An arginine on a strand of the target, a DUF4369 domain-containing protein from a Bacteroidales bacterium, meets two loops of the starting nanobody, CDR2 and CDR3. All structures and outcomes here are computed predictions, not measurements.

Target: MKKIITTLLAGAALLASCSQDKEYVIYGTVCNPDLEGAQVFLVPVENATKETIDSVYIHNQMFEFRGTEEKMADIRIERFKRYGNENLLVVTEPGETFVTIGQVSSGRGTPQNDSLQVWKNLTMQYFQQSGSLRKQGMKDEADALRDSYASRTRQMVSNVGKESTLGKFLDSRFPEGSR

Starting nanobody: QVQLVESGGGLVQPGGSLRLSCAASGSFSSDTEHGWYRQAPGKQRELVAHIDNGGLEQYADSVKGRFTISRDNAKNTVYLQMNSLKPEDTAVYYCNEGPETNPFLRLGRGRGGDSWGQGTQVTVSS

Numbering runs sequentially along each chain, not by an antibody scheme. Mutations are in the binder, and each mutant is compared with its parent, the best design so far.

## Mutant 1

Problem: Is G54L+L56F+E100F+R111F a gain or a loss for binding?

Solution: A large predicted loss. No reliable pose emerges, so the new contacts are unknown. Removing Glu100's salt bridge to target Arg76 and hydrogen bond to target Asn87 may contribute.

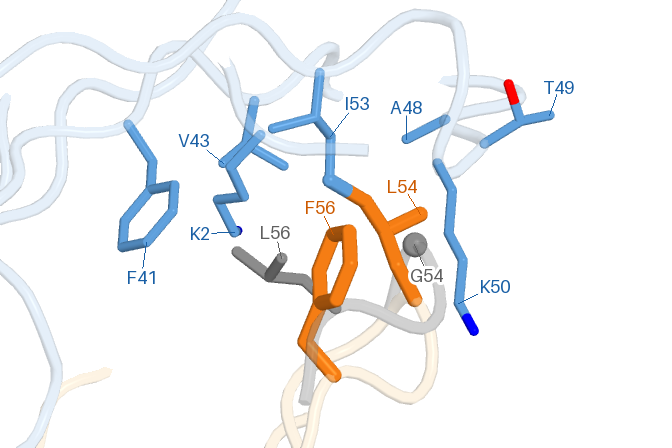
G54L+L56F near target Phe41, Lys50 and Ile53, with old side chains gray, new ones orange and target residues blue. Here and below, any dashes link polar atoms that lie close in one sampled model; the text follows the consensus of the predictions, so the two can differ.

## Mutant 2

Problem: Would Q58N+R109Y+R111D make the binder better?

Solution: Probably not; predicted binding is far worse. In CDR2, Asn58 loses Gln58's contacts with target Phe41 and Glu78 and its hydrogen bond to Arg79's backbone, perhaps through shorter reach. Tyr109 removes a like-charge pairing with target Arg173 without rescuing the mutant.

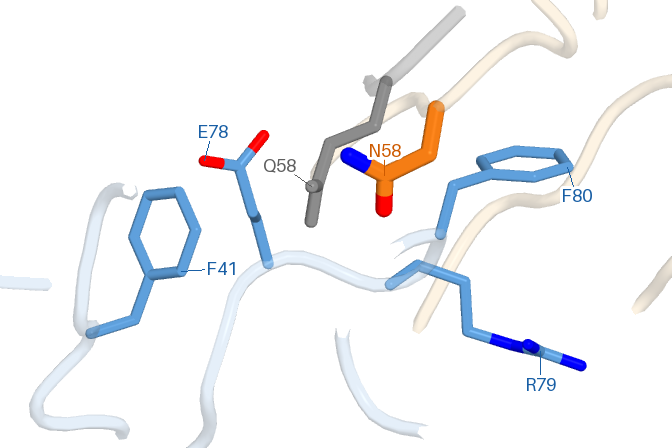
Q58N beside target Phe41, Glu78, Arg79 and Phe80.

## Mutant 3

Problem: Does L56F+Y59R+F104Y+R111F weaken or strengthen association?

Solution: It weakens the modelled association. Phe56 still rests against target Phe41 and Ile53, and Tyr104 keeps Phe104's partners on a target helix, so the contacts leave the decline unexplained.

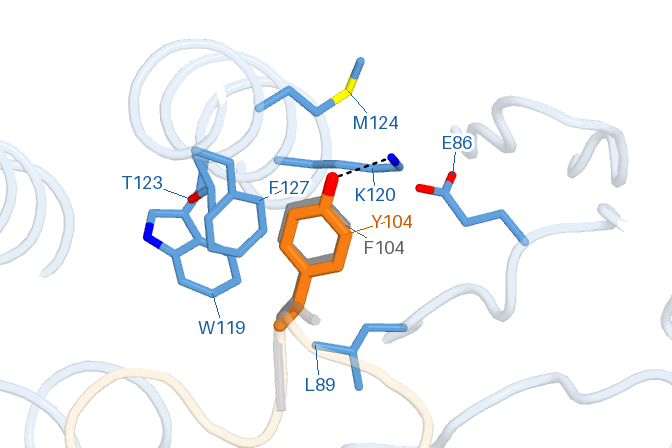
F104Y beside target Trp119, Lys120, Thr123 and Met124.

## Mutant 4

Problem: Does G55E+L107V make the complex less stable?

Solution: No, predicted stability rises, and this becomes the parent. In CDR3, Val107 trades target Thr123 for Tyr149 while keeping Trp119, Phe127 and Phe174; a compact hydrophobic group may suit this aromatic cluster. Glu55, like the glycine, only grazes target Lys50, while binder Glu33 gains a salt bridge to target Arg79. Neither mutation is tested alone.

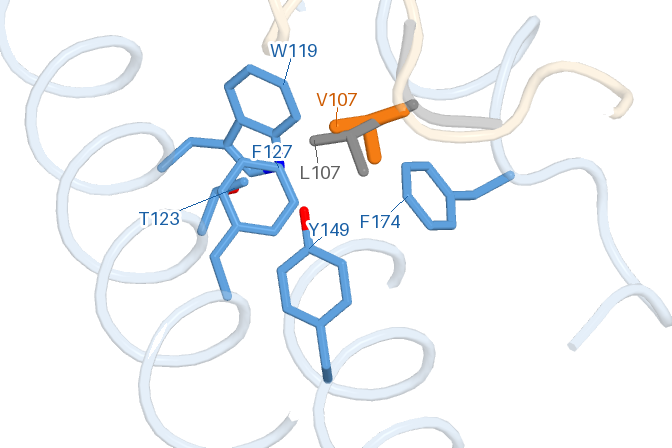
L107V among target Trp119, Thr123, Phe127, Tyr149 and Phe174.

## Mutant 5

Problem: A quick check on L56V+P103I: gain, loss or wash?

Solution: A predicted wash, so the parent stays. Val56 adds contact with target Ile53, and Ile103 settles against target Phe127, which proline only brushed. Losing binder Glu33's salt bridge may offset that packing.

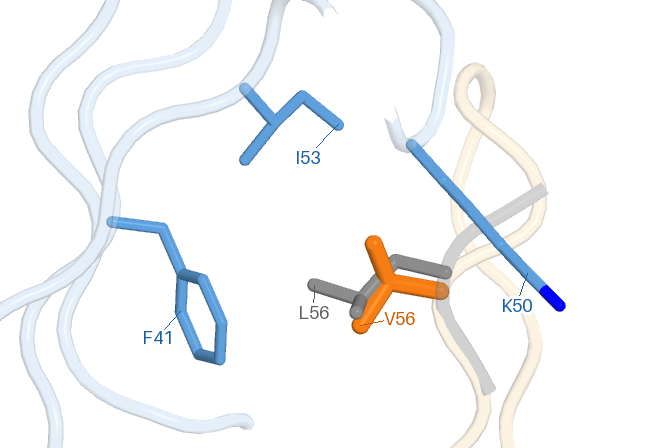
L56V near target Phe41, Lys50 and Ile53.

## Mutant 6

Problem: Would you call N53D+G54I+T101S a gain or a loss?

Solution: A predicted gain, and all three carry forward. Asp53 turns a hydrogen bond with target Arg76 into a salt bridge. Ile54 covers target Val43, Ala48 and Ile53, a nonpolar patch glycine hardly reached. Ser101 hydrogen-bonds to target Arg76 and, through its backbone, Asn87, whereas threonine made only glancing contacts. Any of these could help.

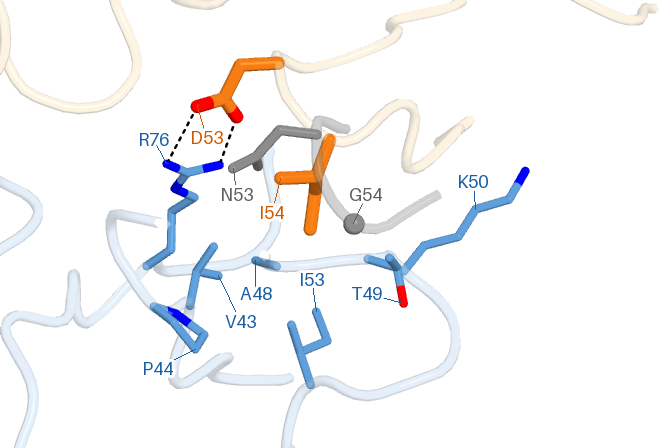
N53D+G54I near target Val43, Ala48, Ile53 and Arg76.

## Mutant 7

Problem: Would I54F+S101D+V107T improve the binder?

Solution: Probably not; it is predicted to be far worse. Phe54 touches more of the target, but the pose shifts, Asp101 and Thr107 disengage, and binder Asp52 loses its salt bridge to target Arg76. Extra bulk at 54 or polarity at 107 may be responsible.

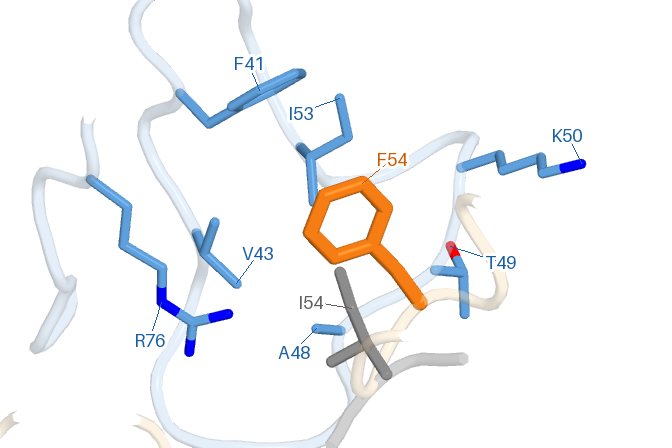
I54F near target Phe41, Val43, Ala48, Thr49 and Ile53.

## Mutant 8

Problem: Does D53G+P103Y+F104A+R109T weaken or strengthen association?

Solution: It greatly weakens predicted association. Gly53 gives up the salt bridge to target Arg76. Ala104 reaches target Leu89 but retains only Trp119 of its helical partners. Tyr103's new packing against target Thr123 and Phe127 apparently cannot compensate.

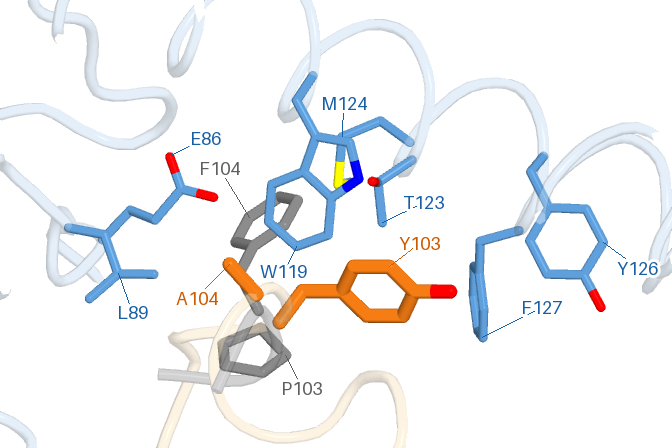
P103Y+F104A near target Leu89, Trp119, Thr123 and Phe127.

## Mutant 9

Problem: Does D53T+F104E+G108Y destabilize the complex?

Solution: Yes, computed stability falls sharply. Glu104 forms a salt bridge with target Lys120 but abandons Thr123, Met124 and Phe127, and Thr53 releases target Arg76. These losses seem to outweigh Tyr108's added contacts with target Val45, Glu46, Phe169 and Arg173.

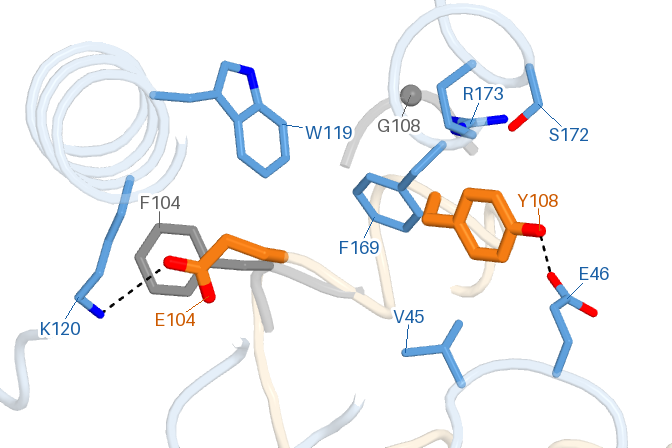
F104E+G108Y near target Val45, Trp119, Lys120 and Arg173.

## Mutant 10

Problem: D52P+L56Q+S101T+F104Y: gain, loss or wash?

Solution: A large predicted loss, with no dependable pose to explain it. Proline cannot reproduce Asp52's salt bridge to target Arg76 and might distort CDR2, but the other mutations may also matter.

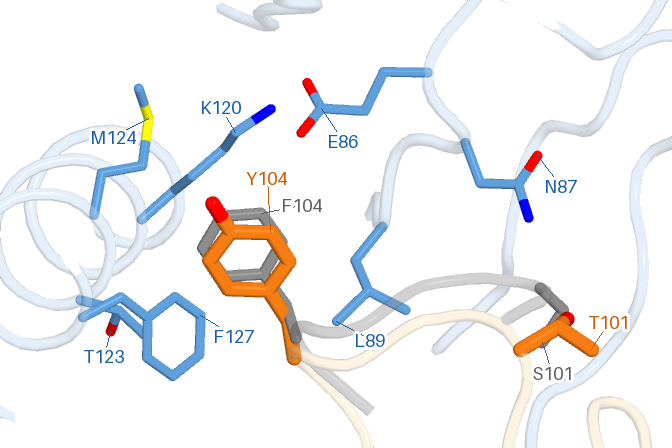
S101T+F104Y near target Asn87, Lys120, Met124 and Phe127.

## Mutant 11

Problem: In your view, does binding gain or lose from I54L+Y59D+N102R?

Solution: It is predicted to lose heavily, and the pose is uncertain. The parent's Asn102 hydrogen-bonds to target Asp74 and nestles against Asn87. Arginine may be too long here, despite complementing the aspartate's charge.

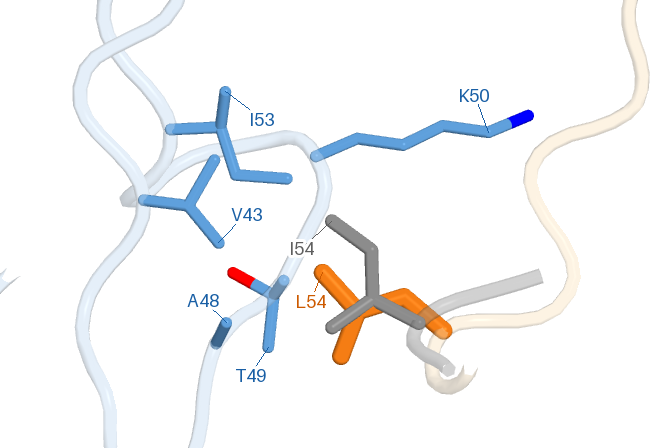
I54L near target Val43, Ala48 and Ile53.

## Mutant 12

Problem: Would D53N+E55D+Q58E+R109S make a better binder?

Solution: Probably not; modelled binding is far worse. Glu58 keeps glutamine's contacts but brings negative charge near target Glu78. Asn53 exchanges the salt bridge to target Arg76 for a hydrogen bond, and Asp55 loses a backbone hydrogen bond to target Lys50. The costs may add up.

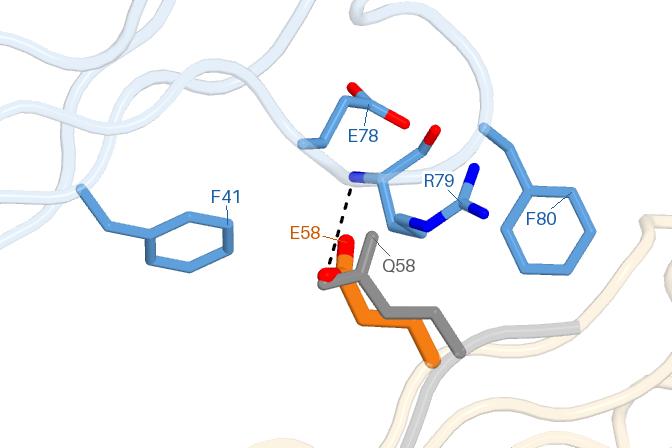
Q58E beside target Phe41, Glu78, Arg79 and Phe80.

## Mutant 13

Problem: Does D53N+V107N+G108A loosen or tighten association?

Solution: It loosens the predicted association. Asn107 loses valine's hold on the target's aromatic cluster, plausibly because an amide prefers water. Position 53 again gives up its salt bridge, and Ala108 makes no lasting contact.

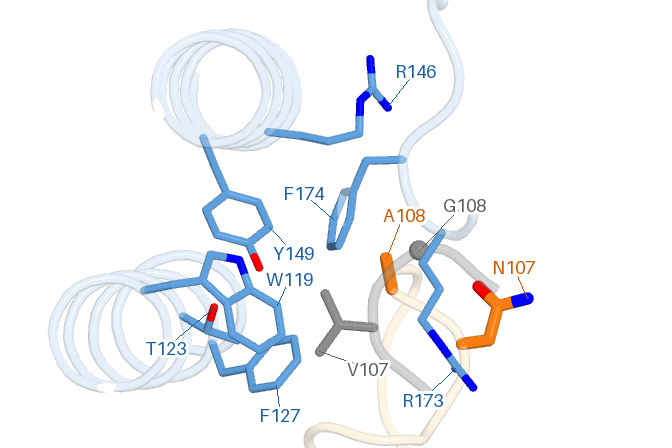
V107N+G108A near target Trp119, Phe127, Tyr149 and Phe174.

## Mutant 14

Problem: Does I54L+L56N+N102K+F104Y make association less stable?

Solution: Yes, it is predicted to be much less stable, and no trustworthy pose shows why. A long cation again replaces Asn102, suggesting a poor fit beside target Asp74, although both such mutants also carry I54L.

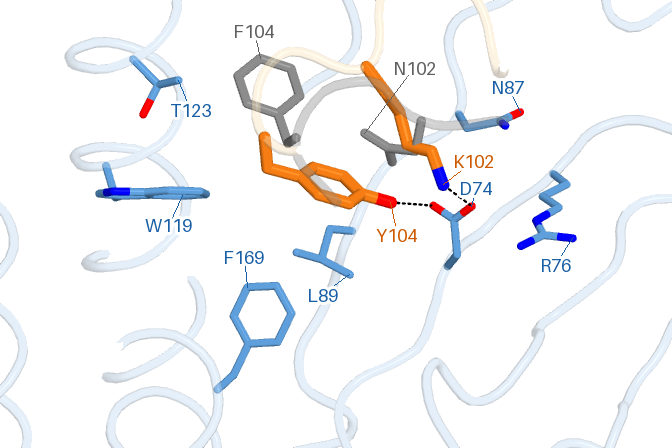
N102K+F104Y near target Asp74, Asn87, Trp119 and Thr123.

## Mutant 15

Problem: A quick check on D53N+I54A+Q58D+P103I: gain, loss or wash?

Solution: A predicted gain, and all four are kept. Asp58 hydrogen-bonds to the target backbone at Phe80 as well as Arg79, and Ile103 adds packing against target Phe127. Together these may outweigh Asp58's proximity to target Glu78, Ala54's reduced packing and the lost salt bridge at binder position 53. No single mutation can be credited; P103I was earlier part of a wash.

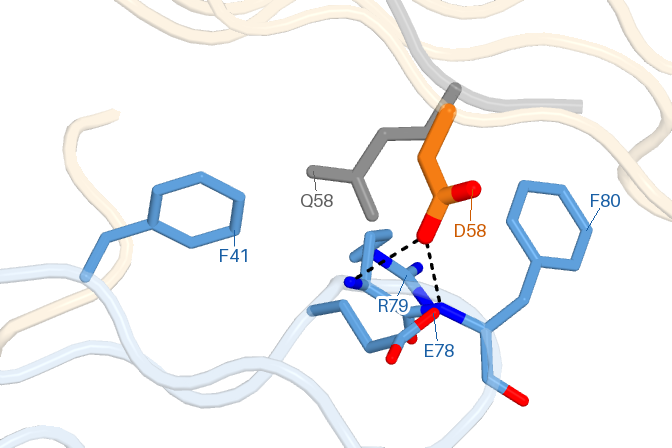
Q58D beside target Phe41, Glu78, Arg79 and Phe80.

## What the target wants

Mutant 15 is the best design, predicted to bind far better than the start. Its net changes are G54A+G55E+Q58D+T101S+P103I+L107V.

Final nanobody: QVQLVESGGGLVQPGGSLRLSCAASGSFSSDTEHGWYRQAPGKQRELVAHIDNAELEDYADSVKGRFTISRDNAKNTVYLQMNSLKPEDTAVYYCNEGPESNIFLRVGRGRGGDSWGQGTQVTVSS

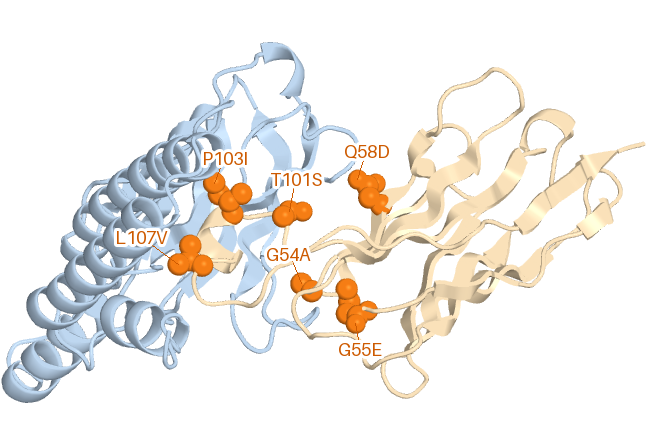
The final complex, with the target pale blue, the binder pale orange and side chains that differ from the start as orange spheres.

The predictions favor a polar grip beside a hydrophobic one, though grouped mutations make individual preferences tentative. In CDR2, they favor Asp52 and either Asn53 or Asp53 facing target Arg76, an aliphatic residue at 56 against target Phe41, and Asp58 accepting backbone hydrogen bonds from the target's Arg79–Phe80 loop. Binder Leu47, His50 and Ala60 also rest on that loop.

In CDR3, they favor small polar Ser101 and Asn102 near target Asn87 and Asp74, then hydrophobic Ile103, Phe104 and Val107 against the target's helices. Binder Leu105, never varied, contacts target Val45, Leu89 and Phe169.

The predictions argue against binders with proline at 52, long cations at 102, alanine, glutamate or tyrosine at 104, or polar residues at 107. They also caution against trading broad hydrophobic packing for a single salt bridge.